# Editing a minibinder against a family IA HAD hydrolase

Target, HAD hydrolase, family IA, variant 1: MIKTILFDVDGTIVDTQKVVLSTFKEVIKEYLNANVNINDLAFALGIPGRDAIKHFTNNKVLINKMAKSWSEKASNRVNEDTLFNNISETIKSLSQEGITLGIVTSKTKQEYINEVSHFGLDDYFDVIVTASDTKNHKPNPEPLNFAISKLGVDRTETLYVGDTKYDMLTANAAKVKFALANWGAHEELPEADYQLNNPINLEEIVKG

Starting binder, 79 residues: MDEEELFLEFLREKAEDEEIREEIEELKNFDEFLVQMQSELPNEFLEKYGLERSYISQQEQGKVLKEFWEEFQKKYGRR

The predicted pose of the binder on its target:
Amino acid sequence: MIKTILFDVDGTIVDTQKVVLSTFKEVIKEYLNANVNINDLAFALGIPGRDAIKHFTNNKVLINKMAKSWSEKASNRVNEDTLFNNISETIKSLSQEGITLGIVTSKTKQEYINEVSHFGLDDYFDVIVTASDTKNHKPNPEPLNFAISKLGVDRTETLYVGDTKYDMLTANAAKVKFALANWGAHEELPEADYQLNNPINLEEIVKG
Amino acid sequence: MDEEELFLEFLREKAEDEEIREEIEELKNFDEFLVQMQSELPNEFLEKYGLERSYISQQEQGKVLKEFWEEFQKKYGRR
Repeated sequence: MIKTILFDVDGTIVDTQKVVLSTFKEVIKEYLNANVNINDLAFALGIPGRDAIKHFTNNKVLINKMAKSWSEKASNRVNEDTLFNNISETIKSLSQEGITLGIVTSKTKQEYINEVSHFGLDDYFDVIVTASDTKNHKPNPEPLNFAISKLGVDRTETLYVGDTKYDMLTANAAKVKFALANWGAHEELPEADYQLNNPINLEEIVKG
Repeated sequence: MDEEELFLEFLREKAEDEEIREEIEELKNFDEFLVQMQSELPNEFLEKYGLERSYISQQEQGKVLKEFWEEFQKKYGRR
């Protein structure tokens, strides 16, 4: 029976998709003088940024300039990121049910404070583990092991919720069950212990 | 040389160390390689060149590590 749920942030709790795509559209217009439909850019969400840019140009110098501009534009607009639908309500409900909640993220501590804390969910998490807290990072199991040790919880009763293969590899290496957050995932991971289409589905998992 | 090319060259240089080669050769597949090496190799790279963590994204690191793994298996792989 799951009594502890640990979450990734980007692609699991926080939806960065709108900002990533709108800033990509801006960069394409600025550097290539092309107006593309944002809906045609969805492919970019699941691949490295430079590879997405290569879809539009083969000029290596230009690719590097566009990648830098894209990163800067997205970073300047992190305040426009949103929570995924039902995330806030699900976190509050799980907390009220006595489920231990935590964050395990690849963001640094400063990035978490600047980009995530304003959503007002921090007080629901019994631990927040950032890349600043450990020497090794995902997919190494150390961040999950650190969270479990800090909380004093049983790893066999712990679930990690994430949206990437790296999240799954981390959970597997830590011997923690993994749930794929399909609302944010851009890859298929059939080996995940659970497949979630809506954050509300976590309520069924904690019931057994 | 761009960020990905520089990281790949760093990995090639690391593979010249026999102890590093032996450690990599013991890993059964790319997923085990990632679990063991994804933190250490990029961190050593960034430290060697005095680079910030934002210099190369985790996605870009993964792409380069996959290229390196395939190259390594072709050059040093057994069977």

The site combined two target loops, G46–P48 and K135–N140, with nearby helices. Binder helix 3 lay against target P139, Y166 and L169, helix 4 reached P48, K138 and Y166, and acidic binder residues paired with target R50, K60 and K165.

All structures and outcomes here are computed predictions, unverified by experiment. Each mutant was built on and compared with the best design so far, called the template.

## Q38M and E52D

Binder Q38, in helix 3, packed against target P139 and Y166 and hydrogen-bonded to Y166. Loop residue E52 had no lasting target contact. With Q38M and E52D, the complex was predicted to be more stable, and this mutant became the template.

M38 kept the packing without the hydrogen bond, D52 stayed clear of the target, and binder R53 gained a hydrogen bond to the backbone of target S106. Methionine's flexible, nonpolar chain plausibly suits the proline and tyrosine rings, although neither edit was tested alone.

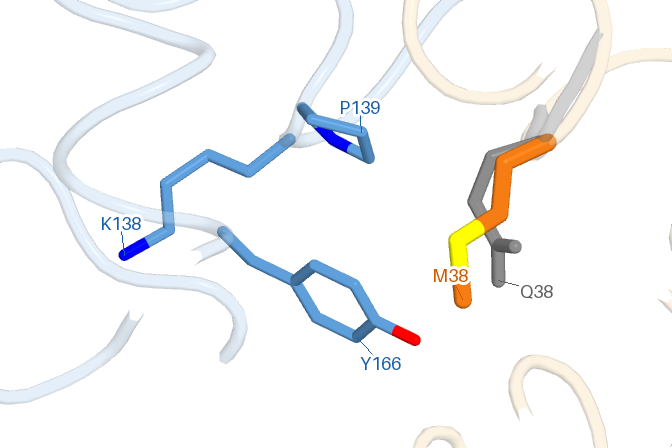
Q38M beside target K138, P139 and Y166, with the old side chain gray, the new one orange and target residues blue. Here and below, any dashes link polar atoms that lie close in one sampled model; the text goes by what most predictions agree on, which may be fewer bonds.

## M37F and Q59G

Binder M37, in helix 3, made no regular contact with the target, while Q59, in helix 4, rested on target P48. M37F and Q59G yielded a much looser predicted binder, and the template stayed.

The mutant could not be placed reliably on the target. Glycine offers no side chain to P48 and tends to weaken helices, but the bulkier F37 might also have disturbed the binder's fold.

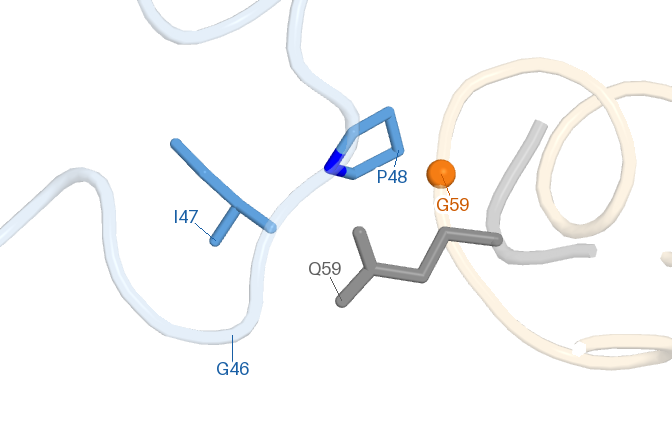
Q59G near target G46, I47 and P48, with the mutant laid onto the template's pose.

## E5D, E23R and E25L

Binder E5, in helix 1, formed a salt bridge with target K60. E23 and E25, in helix 2, had no persistent target contacts. The prediction was that E5D, E23R and E25L strengthened binding, and all three were carried forward.

None of the new residues touched the target consistently, and binder D2 also lost its packing and salt bridge with K60. The contacts did not explain the gain.

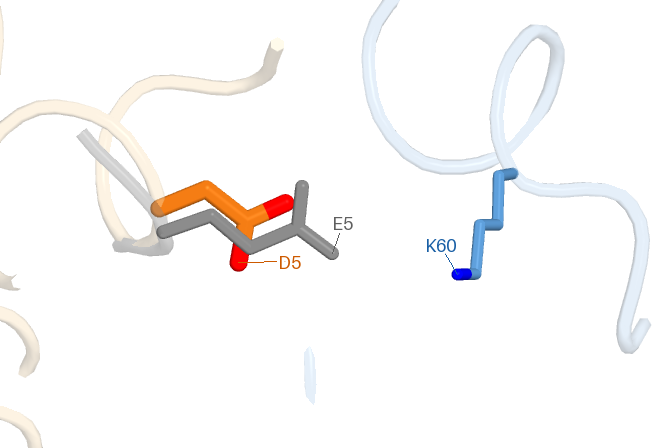
E5D and target K60.

## L34A and R53V

Binder L34, in helix 3, packed against target Y166 and L169. Loop residue R53 hydrogen-bonded to the target's S106 backbone, leaned on T108 and formed a salt bridge with E111. Once the binder acquired L34A and R53V, the modelled complex was far less stable, so neither edit was kept.

No dependable binding position emerged. Alanine may be too short to cover the hydrophobic patch, and valine cannot supply arginine's polar interactions. This mutant could not separate the two effects.

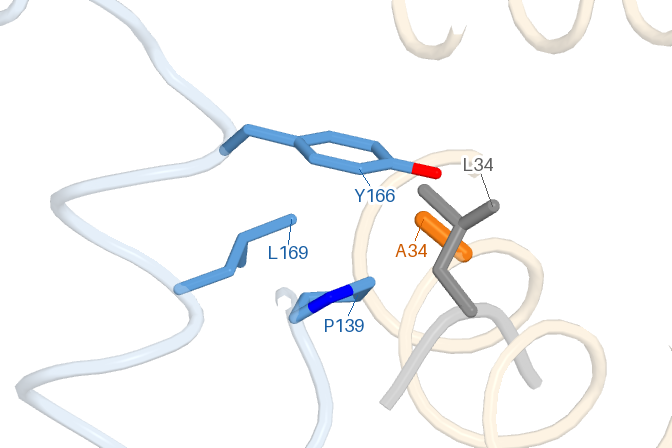
L34A with target P139, Y166 and L169.

## V35I

Binder V35, in helix 3, touched target A173 and made a backbone hydrogen bond with N140. V35I gave a binder predicted to be about equivalent to the template, which was retained.

I35 preserved both interactions. Elsewhere, binder D2 regained target K60, Q59 hydrogen-bonded to the target's G46 backbone, and L34 lost target L169. The position apparently had room for an extra methylene group but drew no clear benefit from it.

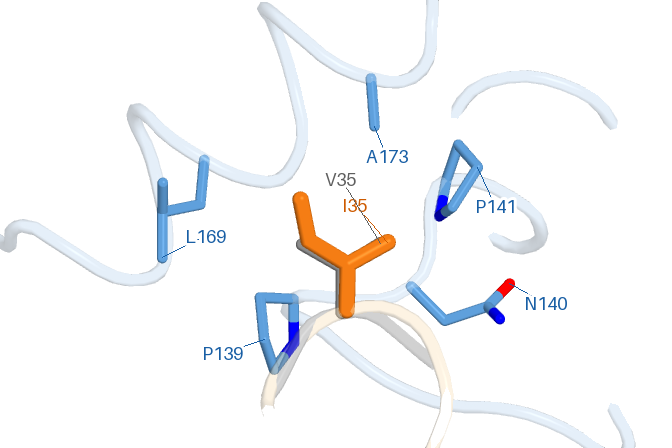
V35I among target P139, N140, P141, L169 and A173.

## R53H

This edit replaced the binder arginine that reached target S106, T108 and E111. R53H was expected to leave binding essentially unchanged, and the template kept its arginine.

H53 only grazed E111. Giving up the hydrogen bond, packing and salt bridge cost little, which suggests that they were peripheral. It also made L34A the likelier cause of the loss with L34A and R53V, though valine might affect the loop differently.

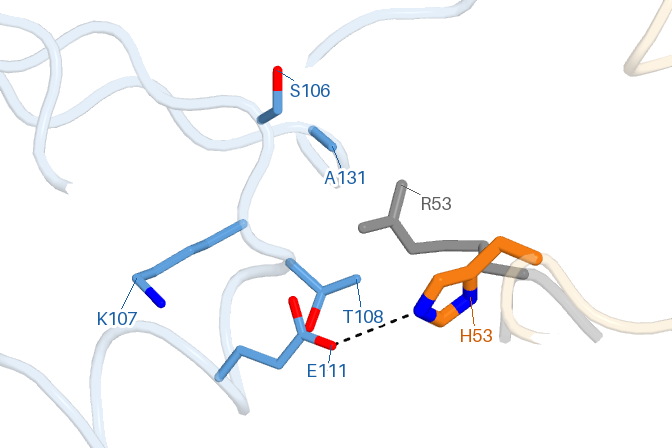
R53H near target S106, K107, T108, E111 and A131.

## L34F and N43R

Binder L34 sat on target Y166 and L169, while N43, further along helix 3, brushed target K135 and H137. With L34F and N43R, the complex was predicted to be much less stable, and both edits were dropped.

The mutant's placement was uncertain. Phenylalanine is hydrophobic, but its rigid ring may not fit where leucine did. Arginine would also bring positive charge toward K135, so either edit could have contributed.

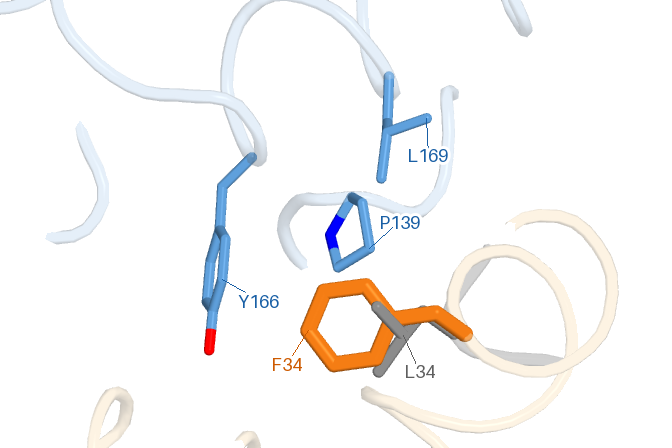
L34F with target P139, Y166 and L169.

## L34N, M38L and E60F

Binder L34 and M38 together covered target P139, Y166 and L169, and E60, in helix 4, formed a salt bridge with target R50. L34N, M38L and E60F produced a far weaker binder in the prediction, leaving the template in place.

Again there was no trustworthy arrangement to inspect. Asparagine would put a polar amide on a nonpolar patch, leucine would reshape the packing at 38, and phenylalanine would remove the charge facing R50. Alongside the alanine and phenylalanine mutants, this hinted that position 34 needed both leucine's shape and its hydrophobicity.

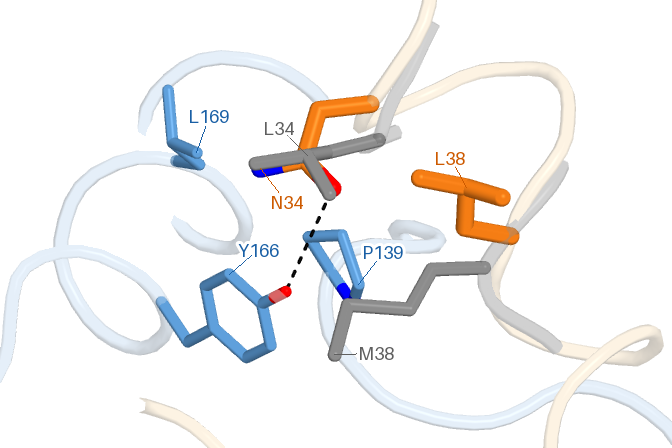
L34N and M38L beside target P139, Y166 and L169.

## V35S and N43Q

Binder V35 contacted target A173 and, through a backbone hydrogen bond, N140. N43 lay at the edge of target K135 and H137. The prediction was that V35S and N43Q greatly weakened binding, and neither was adopted.

S35 kept the hydrogen bond but no longer packed against A173, while Q43 remained as marginal as N43. Since isoleucine had been tolerated, position 35 may prefer a branched, nonpolar side chain, although N43Q could share the blame.

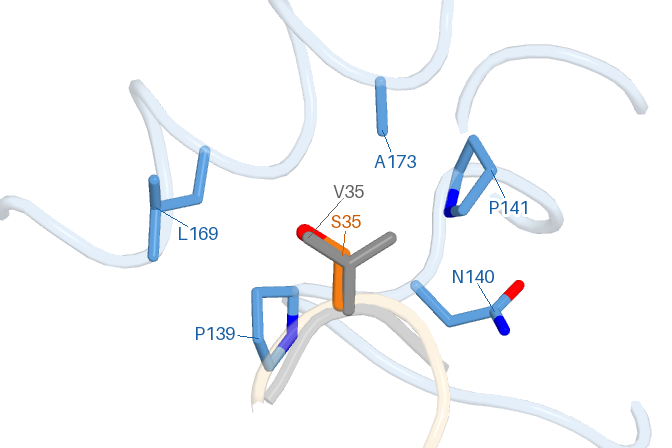
V35S among target P139, N140, P141, L169 and A173.

## D31Y, V35M and E60Y

Binder D31, in helix 3, formed a salt bridge with target K165 and packed against L169. V35 met target N140 and A173, and E60 paired with target R50. After D31Y, V35M and E60Y, the computed complex was far less stable, and the template stood.

No convincing bound structure was found. The tyrosines removed negative charges facing basic target residues, and methionine put a longer, unbranched chain at 35. Lost charge pairing, crowding or both could account for the result.

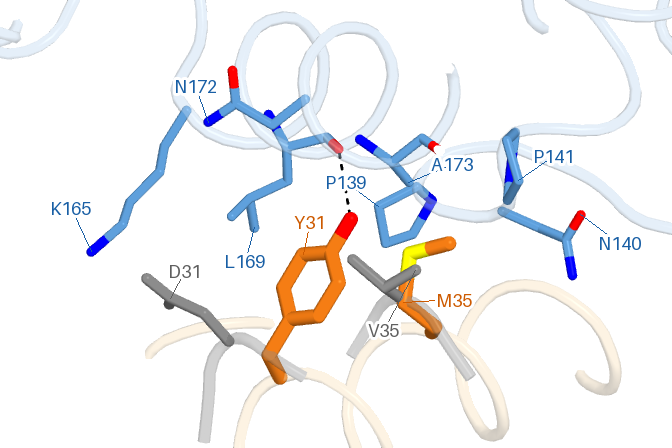
V35M and D31Y with target P139, N140, P141, K165, L169, N172 and A173.

## Q59Y

Binder Q59 lay against target P48. Q59Y alone yielded a much looser predicted binder and was not kept.

Y59 packed along target G46, I47 and P48 and hydrogen-bonded to the G46 backbone, so a broader contact was not a better one. The contacts left the loss unexplained, though accommodating the ring might have strained the seating of helix 4.

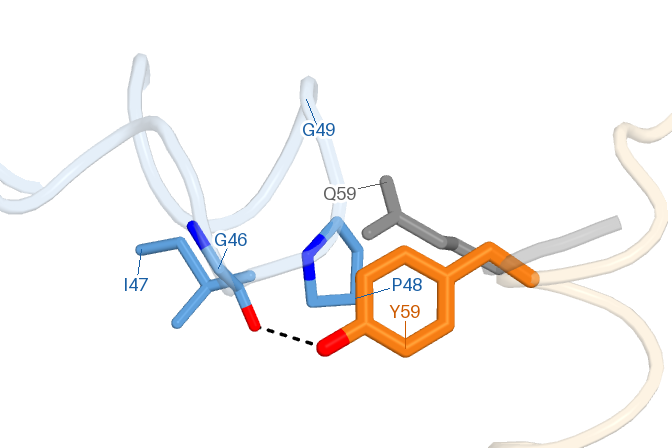
Q59Y beside target G46, I47, P48 and G49.

## M38F, R53Y and Q59E

Binder M38 packed against target P139 and Y166, R53 reached target S106, T108 and E111, and Q59 touched target P48. M38F, R53Y and Q59E were expected to weaken binding sharply, so the template was unchanged.

F38 and E59 kept their predecessors' partners, while Y53 had no sustained contact. Binder D2 regained its salt bridge with target K60, and L34 lost target L169. A stiffer ring at 38 or a charge beside the P48 loop may have been costly, but the contacts identified no clear cause.

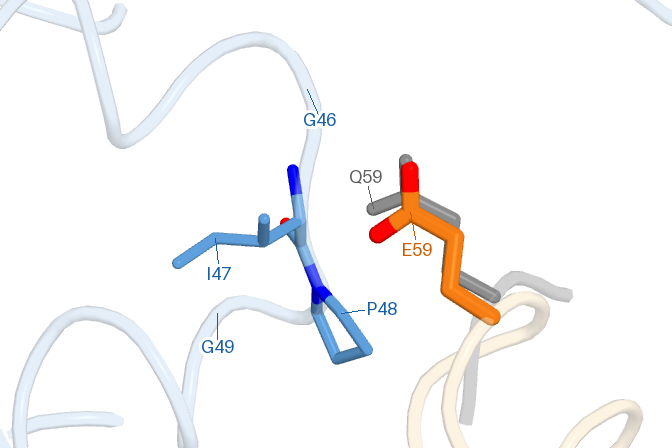
Q59E beside target G46, I47, P48 and G49.

## D2T, E4D and E60D

Near the binder's N-terminus, D2 skimmed target N64 and E4 skimmed target R50, which formed a salt bridge with binder E60. With D2T, E4D and E60D, the complex was predicted to be less stable, and the edits were discarded.

T2 and D4 stayed marginal, and D60 kept the salt bridge. Binder L34 lost target L169, and R53 lost its bridge to target E111. The shorter aspartate may have shifted the binder to reach R50, though the other edits could also have mattered.

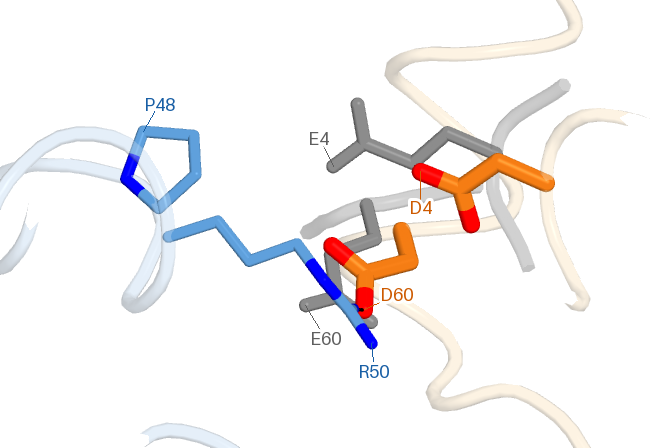
E60D and E4D with target P48 and R50.

## P42F

Binder P42, in helix 3, had no stable contact with the target. P42F gave a tighter predicted binder, which became the template.

F42 did not engage the target either. However, binder N43 gained a hydrogen bond to the target's K135 backbone, R53 gained one to H137, and D2 regained its salt bridge with K60. Binder L34 lost L169, V35 lost A173, and R53 lost its bridge to E111. Proline lacks a backbone NH and distorts helices, so replacing it may have let helix 3 settle better against the K135 loop.

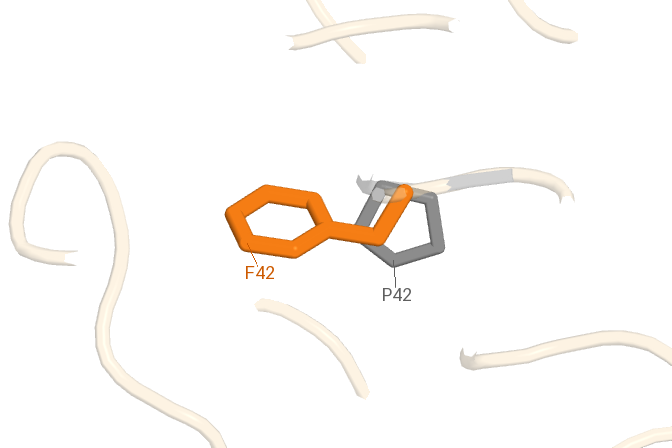
P42F, with no target residue close enough to be drawn.

## E40D, Q58I and E60R

Binder E40, in helix 3, lightly touched target N136. Q58, in helix 4, hydrogen-bonded to the target's K138 backbone and packed against Y166, and E60 paired with target R50. The prediction was that E40D, Q58I and E60R weakened binding greatly, and the template was retained.

D40 remained marginal. I58 packed against K138 and Y166 without the hydrogen bond, and R60 placed a positive charge next to R50. Binder D2 also lost its bridge to target K60, and Q59 left target P48. Charge repulsion and the missing hydrogen bond were both plausible causes.

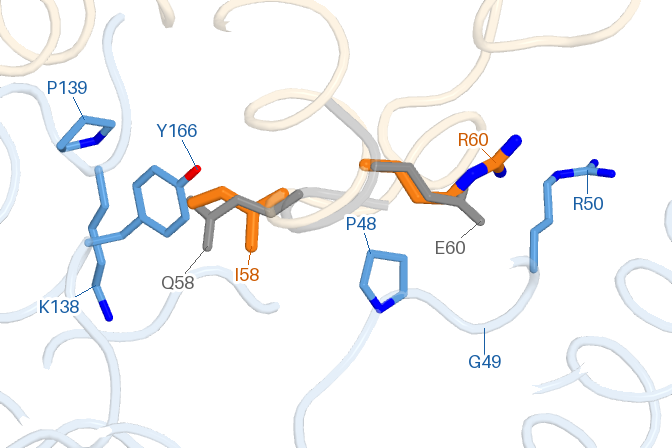
Q58I and E60R with target P48, G49, R50, K138, P139 and Y166.

## Final design

The best design carried E5D, E23R, E25L, Q38M, P42F and E52D. It was predicted to bind far better than the starting binder, with a confidently modelled interface. In this structure D5, like D2, formed a salt bridge with target K60.

Final binder: MDEEDLFLEFLREKAEDEEIRERILELKNFDEFLVQMMSELFNEFLEKYGLDRSYISQQEQGKVLKEFWEEFQKKYGRR

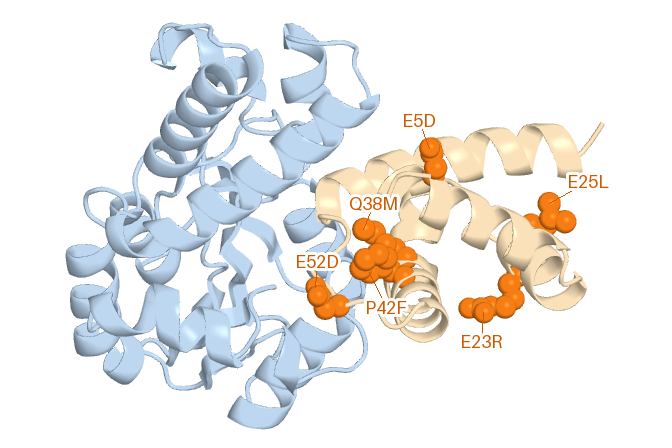
The final complex, with the target pale blue, the binder pale orange and side chains that differ from the start shown as orange spheres.

## What the target wants

The predictions favored a nonpolar centre on binder helix 3: leucine at 34 against target Y166, methionine at 38 against P139 and Y166, and valine or isoleucine at 35. Around it, they favored hydrogen bonds to the target's backbone, from binder S39 to H137, N43 to K135 and Q58 to K138, along with glutamine at 59 beside P48. The best design also matched charges, with binder E3 and E60 facing target R50, D31 facing K165, D2 and D5 facing K60, and K63 facing D51. Position 53 tolerated histidine, and phenylalanine was favored over proline at 42 despite making no direct contact.

The clearest edit to avoid was tyrosine at 59. The predictions also argued against replacing L34, putting serine at 35, removing the amide at 58, and shortening, neutralizing or reversing E60, although each of those edits was only tested alongside others.